# Changing a minibinder against an SNF2-related protein

Our target is an SNF2-related protein from Bacillota, possibly just one domain of it: MQLFPHQDRALNDTYKHSRVAYYLDMGLGKTFVGSEKMWELNTPYNLLICQKSKIDDWKEHFEQHYDYKVIVFDKQQLEHIPPESVLIINYDKVWRRDELKKLKDFTIMLDESSMIKNEKSNRSKFILGLNAENVILLSGTPTGGKYEELWSQLHLLGWNISKKLFLKQFVVQDWDDKNQQMKITGYKNVERLKAKLKKHGAVFMKTEEVFDLPNTNE

We start from this minibinder: MNEKERQRVKRAISYYQFSGEELVKQLREKFKELGMSEKDTEKFIKNFRAEVKRAIANLQELLKQ

This is the structural model for those sequences.
Amino acid sequence: MQLFPHQDRALNDTYKHSRVAYYLDMGLGKTFVGSEKMWELNTPYNLLICQKSKIDDWKEHFEQHYDYKVIVFDKQQLEHIPPESVLIINYDKVWRRDELKKLKDFTIMLDESSMIKNEKSNRSKFILGLNAENVILLSGTPTGGKYEELWSQLHLLGWNISKKLFLKQFVVQDWDDKNQQMKITGYKNVERLKAKLKKHGAVFMKTEEVFDLPNTNE
Amino acid sequence: MNEKERQRVKRAISYYQFSGEELVKQLREKFKELGMSEKDTEKFIKNFRAEVKRAIANLQELLKQ
Repeated sequence: MQLFPHQDRALNDTYKHSRVAYYLDMGLGKTFVGSEKMWELNTPYNLLICQKSKIDDWKEHFEQHYDYKVIVFDKQQLEHIPPESVLIINYDKVWRRDELKKLKDFTIMLDESSMIKNEKSNRSKFILGLNAENVILLSGTPTGGKYEELWSQLHLLGWNISKKLFLKQFVVQDWDDKNQQMKITGYKNVERLKAKLKKHGAVFMKTEEVFDLPNTNE
Repeated sequence: MNEKERQRVKRAISYYQFSGEELVKQLREKFKELGMSEKDTEKFIKNFRAEVKRAIANLQELLKQ
């Protein structure tokens, strides 16, 4: 089957992974890559967590293109939810629905997965505590290489590196005289970091690297 | 092709038909961030729309097999 080549590449590169991250830039169709991966993983239940403003768009996407039962989750009883369902809930609500901890045999998808960058927030603690069979993380690529925002997601990808060790191995910090504290100013060992992230199911694609932009060729 | 492959082709067609213009909107936003000229942006978008139409047509042809 033929998709746009970069979408095919993202899916093929992660074919064997049950825990993936699609860090695809704007205009690259990460919504479709994410939903196709969810379909391929083929669990009876699926939990999509997104921003409240995106719920209707995701509901329409799944209803238009897939045969899932789509449920905007609120007070439903889990035992009444049929298999081949996608439950959609927003980040601000999810941690107030403790019954979701009982969900089994499911794939979790995080739209805008940077929303869990603060590991101490109620949303992050709740999401990291779920026992999903499979994981799909969707976000844009970090502009300027802000890889420290990915640390909270590493556990979901199955890379259980401590924050202290991650900073020591991959982050450059310099003293910030203005704020009298260390500040992240760059990254080191980036080739190894990328290789390790790819081993754990991460794909990075920038729009200007995927497409041959006219001003580059003129 | 088998039924799973056929259904994936149908989903791809449906996605490109339904979401092609949303992708255009996102590309315009990205190109503005990159500082690309309006002239170069419109040239790219014209070609991108043609590529989407071609992809849909190719996928529709696959369904006939």

Every structure and outcome here is a computed prediction, and none comes from an experiment.

## Arg11Trp+Phe31Gln+Asp40Glu

Our first mutant, Arg11Trp+Phe31Gln+Asp40Glu, is predicted to be severely damaging. In the starting binder's first helix, Arg11 forms a salt bridge with target Glu36, and Phe31 rests against target Leu213. Asp40, in the second helix, has no regular partner. The mutant cannot be placed reliably on the target. Losing a charge pair and a hydrophobic contact may explain that, but we cannot separate the changes. The starting design remains the current lead.

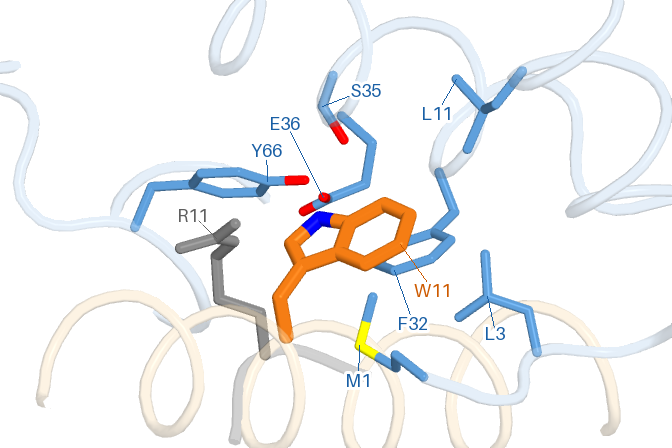
Arg11Trp laid onto the earlier pose near target Phe32, Glu36 and Tyr66, with the old side chain gray, the new one orange and target residues blue. Throughout, dashed lines are the polar contacts of just the one model drawn; the text counts only contacts that most of the models share.

## Tyr15Asn

Tyr15Asn, in the first helix, is predicted to be advantageous. The tyrosine lies against target Phe32 and His61. Asparagine keeps Phe32, reaches target Leu3 and hydrogen-bonds to target Gln7. The binder shifts, bringing its Lys4 and Arg8 against target Trp39, although its Ser14 and Tyr16 give up hydrogen bonds. Perhaps a compact polar side chain lets the helix settle better. This mutant becomes the current lead.

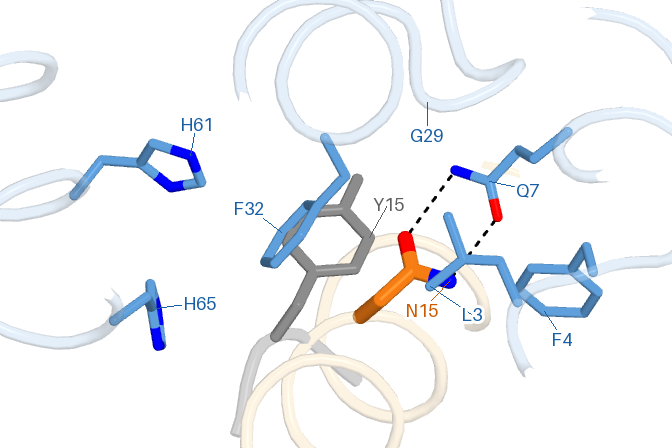
Tyr15Asn among target Leu3, Gln7, Phe32 and His61.

## Arg11His+Asn15Tyr+Met36Leu

The predicted effect of Arg11His+Asn15Tyr+Met36Leu is damaging. Binder His11 replaces the salt bridge to target Glu36 with a hydrogen bond. The restored Tyr15 returns to target His61, losing the bond to target Gln7, and the pose shifts again. In the binder's loop, Leu36 touches target Pro214 as methionine does. The reversal at position 15 is a likely contributor, and we keep the current lead.

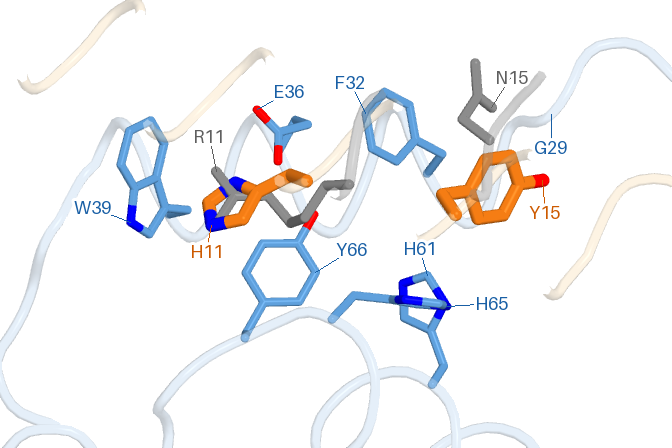
Arg11His and Asn15Tyr with target Phe32, Glu36, Trp39 and His61.

## Arg8Gln+Asn15Val+Leu27Phe

Together, Arg8Gln+Asn15Val+Leu27Phe are predicted to be highly damaging. Binder Arg8 pairs with target Glu36 and Glu40, whereas neutral glutamine finds no lasting contact. Binder Val15 has no side-chain group to hydrogen-bond with target Gln7. Binder Phe27 extends beyond target Phe211 to Thr207 and Leu213, but that apparently does not offset the polar losses. We carry none of these forward.

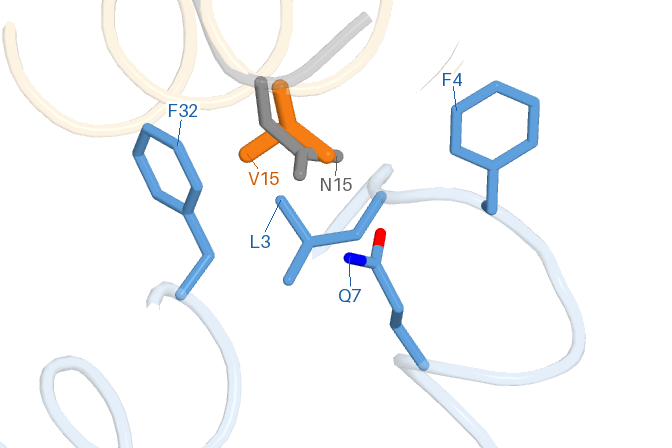
Asn15Val beside target Leu3, Phe4, Gln7 and Phe32.

## Glu22Tyr+Gln26Trp+Leu34Tyr

Glu22Tyr+Gln26Trp+Leu34Tyr adds aromatic rings to the first helix and is predicted to be damaging. Binder Glu22 only grazes target Gly27, and tyrosine finds no steady partner. Binder Trp26 spreads across target Asp25, Met26 and Gly27, while binder Tyr34 hydrogen-bonds to target Glu208. However, binder Lys30 loses its salt bridge to that glutamate. The rings may gain contacts at the expense of more useful ones. The current lead stands.

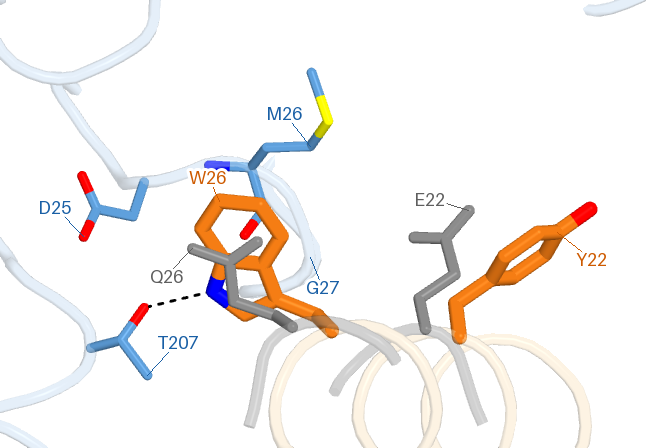
Gln26Trp and Glu22Tyr with target Asp25, Met26, Gly27 and Thr207.

## Arg11His+Gln26Glu+Leu27Asn

For Arg11His+Gln26Glu+Leu27Asn, the predicted effect is advantageous. Binder His11 trades the salt bridge with target Glu36 for a hydrogen bond and nestles against target Trp39 and Tyr66. Binder position 26 moves from target Thr207 to Gly27. Binder Asn27 retains leucine's contact with target Phe211 and adds hydrogen bonds to target Thr207 and the Gly27 backbone.

An amide can satisfy polar groups that leucine cannot, which plausibly helps, though no change is tested alone here. All three enter the current lead, alongside Asn15.

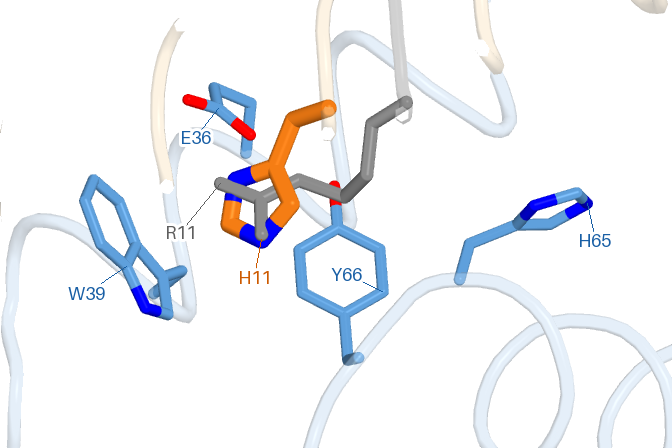
Arg11His among target Glu36, Trp39, His65 and Tyr66.

## Phe44Gln

Phe44Gln, in the second helix, is predicted to be strongly damaging. Phenylalanine presses against target Phe211 and Leu213, while glutamine merely brushes target Phe211 and Asp212. Binder Ser19 and Glu22 also lose contacts. This hydrophobic patch seems to need a large nonpolar partner, so the binder keeps Phe44.

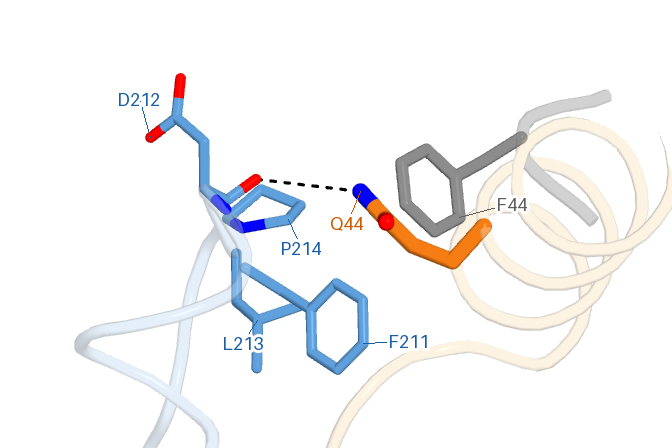
Phe44Gln beside target Phe211, Asp212, Leu213 and Pro214.

## Gln7Trp+Phe44His+Leu62Ala

With Gln7Trp+Phe44His+Leu62Ala, we get a severely damaging predicted effect. In the current lead, binder Gln7 touches target Trp39, binder Phe44 covers the hydrophobic patch, and binder Leu62 skims target Gln2. No dependable arrangement emerges for the mutant, so its contacts are unknown. A more polar residue at position 44 is a reasonable suspect, but the other changes may contribute. We discard all three.

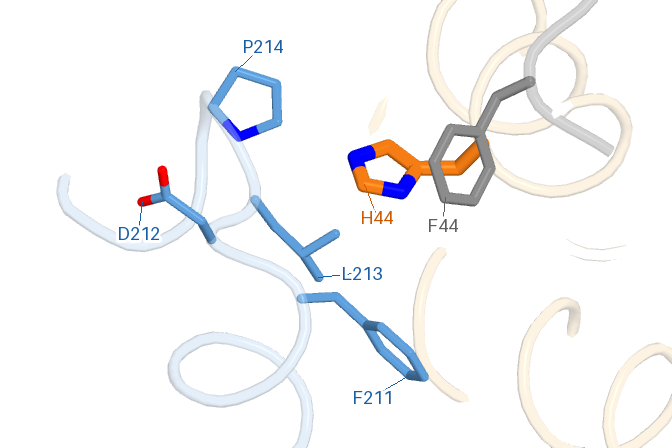
Phe44His with target Phe211, Asp212, Leu213 and Pro214.

## Val52Met

Val52Met is predicted to be damaging. From the second helix, both side chains touch target Phe4, but with methionine, binder Ser19 loses its contact with that ring. The longer side chain may disturb the fit there. Valine stays.

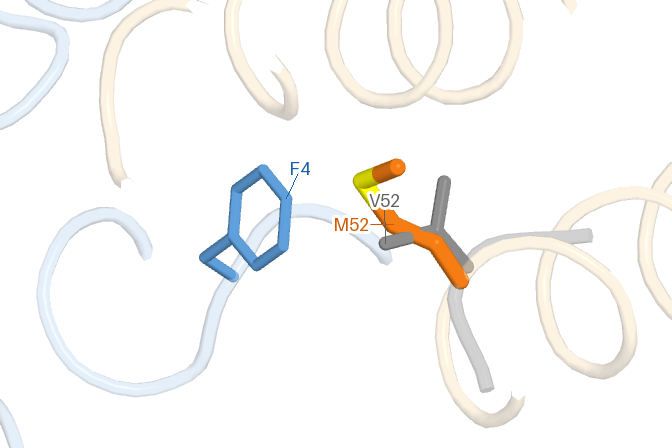
Val52Met next to target Phe4.

## Met1Leu+Asn15Tyr+Phe18Trp

The combination Met1Leu+Asn15Tyr+Phe18Trp is predicted to be very damaging. Binder Met1 has no consistent contact, binder Asn15 bonds to target Gln7, and binder Phe18 leans on target Gln64 and His65. The mutant's placement is too uncertain to interpret. Enlarging nearby positions 15 and 18 might crowd the interface. The current lead is unchanged.

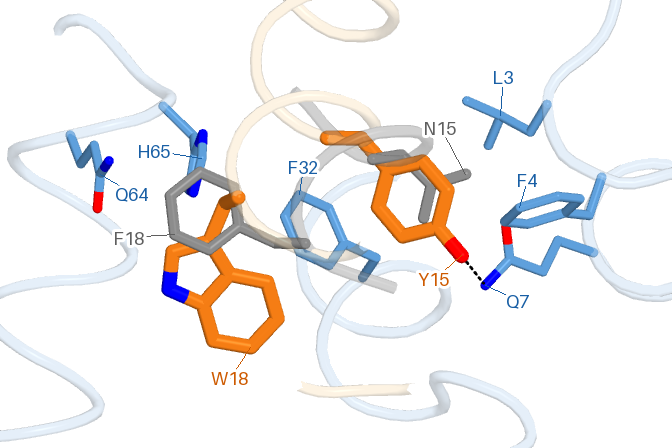
Asn15Tyr and Phe18Trp with target Gln7, Phe32, Gln64 and His65.

## Met36Ile

In the binder's loop, Met36Ile is predicted to be strongly damaging. Isoleucine keeps methionine's contacts with target Leu213 and Pro214 and adds target Thr216, so the local contacts do not explain the result. Elsewhere, binder Phe18, Ser19 and Glu22 lose contacts while Asn15 and Glu26 gain some. Branching near the backbone might alter how the loop positions the helices. We retain methionine.

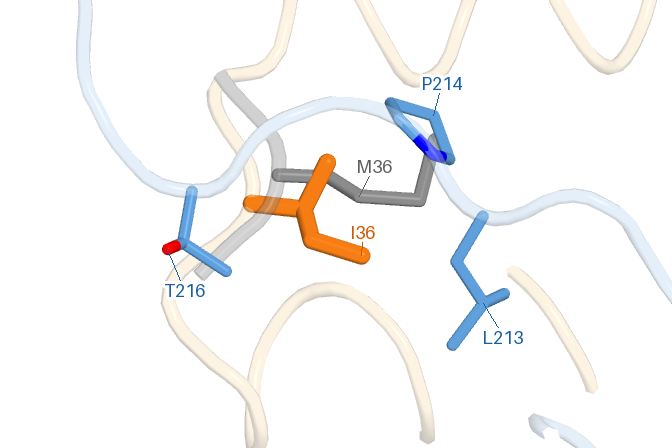
Met36Ile near target Leu213, Pro214 and Thr216, with the old binder laid onto the new pose.

## Met1Leu

On its own, Met1Leu is predicted to be tolerated, leaving things about the same. Neither residue at the binder's tip engages the target steadily, which probably explains the indifference. A hydrogen bond appears between binder Gln7 and target Asp67 without evident benefit, and the change is not kept.

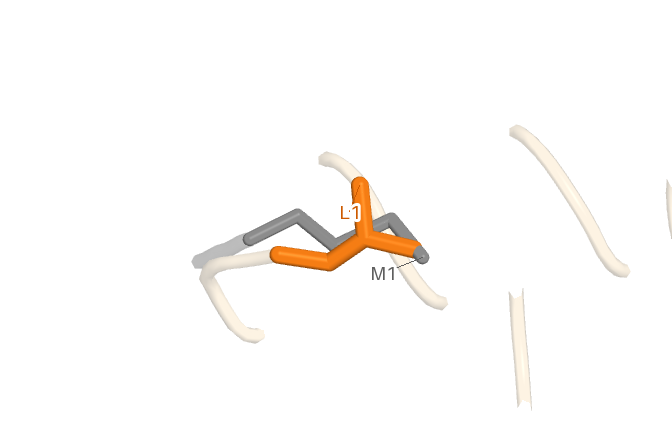
Met1Leu, with no target residue near enough to draw.

## Gln7Lys+Asn15Tyr+Val52Met

Gln7Lys+Asn15Tyr+Val52Met comes out as damaging in the prediction. Binder Lys7 and Met52 preserve the contacts with target Trp39 and Phe4, respectively. Binder Tyr15 exchanges target Leu3 and Gln7 for His61, and binder Lys4 loses its salt bridge to target Glu40. Both tyrosine and methionine may contribute, given their earlier results. We stay with the current lead.

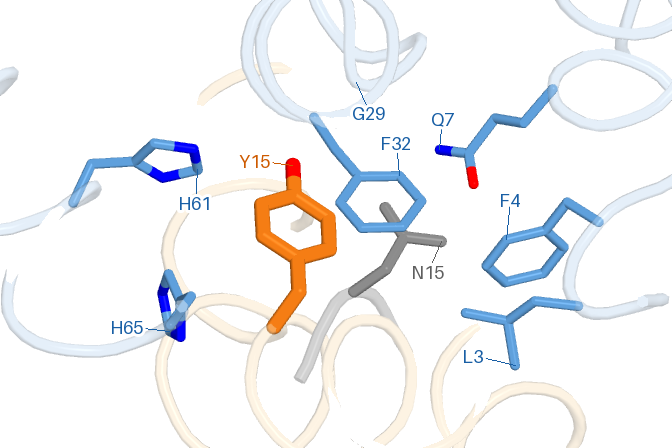
Asn15Tyr among target Leu3, Gln7, Phe32 and His61.

## Asn15Tyr

Asn15Tyr alone is predicted to be highly damaging. Here tyrosine keeps asparagine's contacts with target Leu3 and Phe32, adds target Phe4, and even hydrogen-bonds to target Gln7. So that bond alone cannot explain the preference for asparagine. Meanwhile, binder Lys4 loses its salt bridge, and binder Ser14 and Ser19 lose contact with target Phe32 and Phe4. The ring's bulk may compromise the fit along the helix. Asparagine stays.

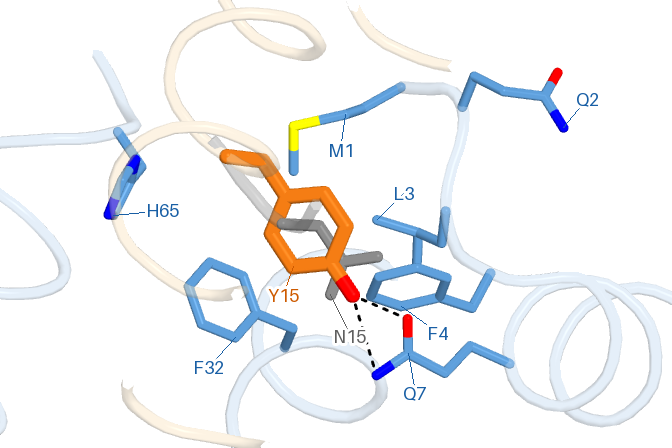
Asn15Tyr beside target Leu3, Phe4, Gln7 and Phe32.

## Arg8Tyr+Ala12Leu+Leu23Gln

Arg8Tyr+Ala12Leu+Leu23Gln, all in the first helix, is predicted to be severely damaging. Binder Tyr8 still meets target Trp39 but lacks arginine's salt bridge to target Glu40. Binder Ala12 sits against target Gln2, whereas leucine only grazes target Met1 and Phe32. Binder Leu23 nestles among target Phe4, His6, Leu28 and Phe211, and glutamine exchanges His6 and Phe211 for target Gly27 and Gly29. The lost charge and a polar group in a largely hydrophobic site may both be costly, but we cannot single out one change. The current lead holds.

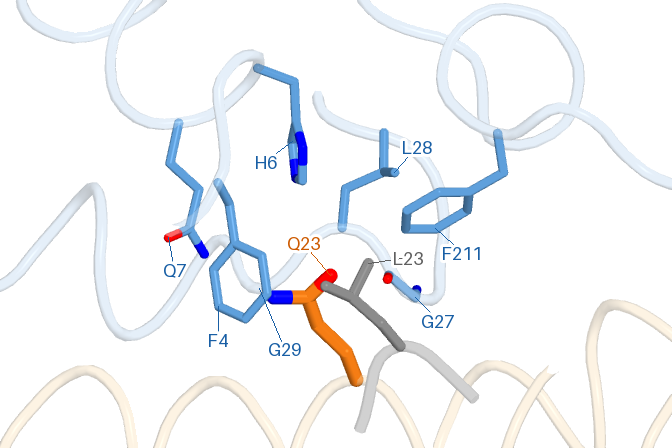
Leu23Gln among target Phe4, His6, Gly27, Leu28 and Phe211.

## Arg11His+Tyr15Asn+Gln26Glu+Leu27Asn

The best design overall carries these four changes, which together are predicted to be strongly advantageous over the start, with a confidently modelled interface.

Its sequence is: MNEKERQRVKHAISNYQFSGEELVKENREKFKELGMSEKDTEKFIKNFRAEVKRAIANLQELLKQ

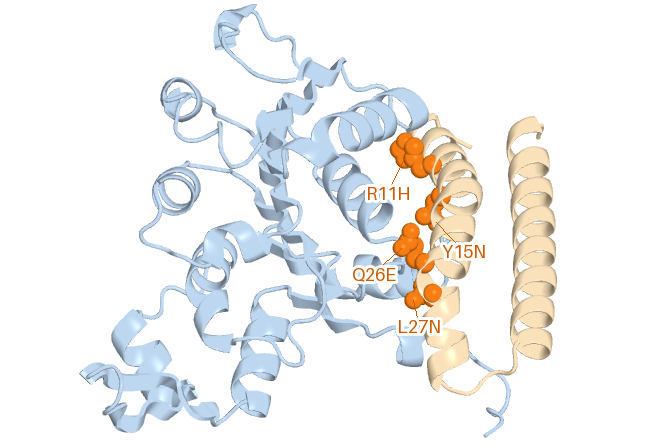
The whole final complex, with the target pale blue, the binder pale orange and the side chains that differ from the start as orange spheres.

So what does this target want? Along the binder's first helix, the predictions favor compact, polar asparagine at position 15, facing target Leu3, Gln7 and Phe32. They also favor binder His11, Glu26 and Asn27 as a set, offering hydrogen bonds to target Glu36, Gly27 and Thr207. Positive binder residues at 4 and 8 complement target Glu40, and binder Leu23 sits among target Phe4, Leu28 and Phe211, though none of these is tested alone.

Elsewhere on the binder, the predictions favor nonpolar side chains of particular shapes: Phe44 against target Phe211 and Leu213, flexible Met36 against target Leu213 and Pro214, and small Val52 against target Phe4. They argue against tyrosine at binder position 15, a polar residue at 44, isoleucine at 36, methionine at 52, and aromatic rings added together at 22, 26 and 34. Extra local contact seems to count for less than preserving the fit of the whole binder.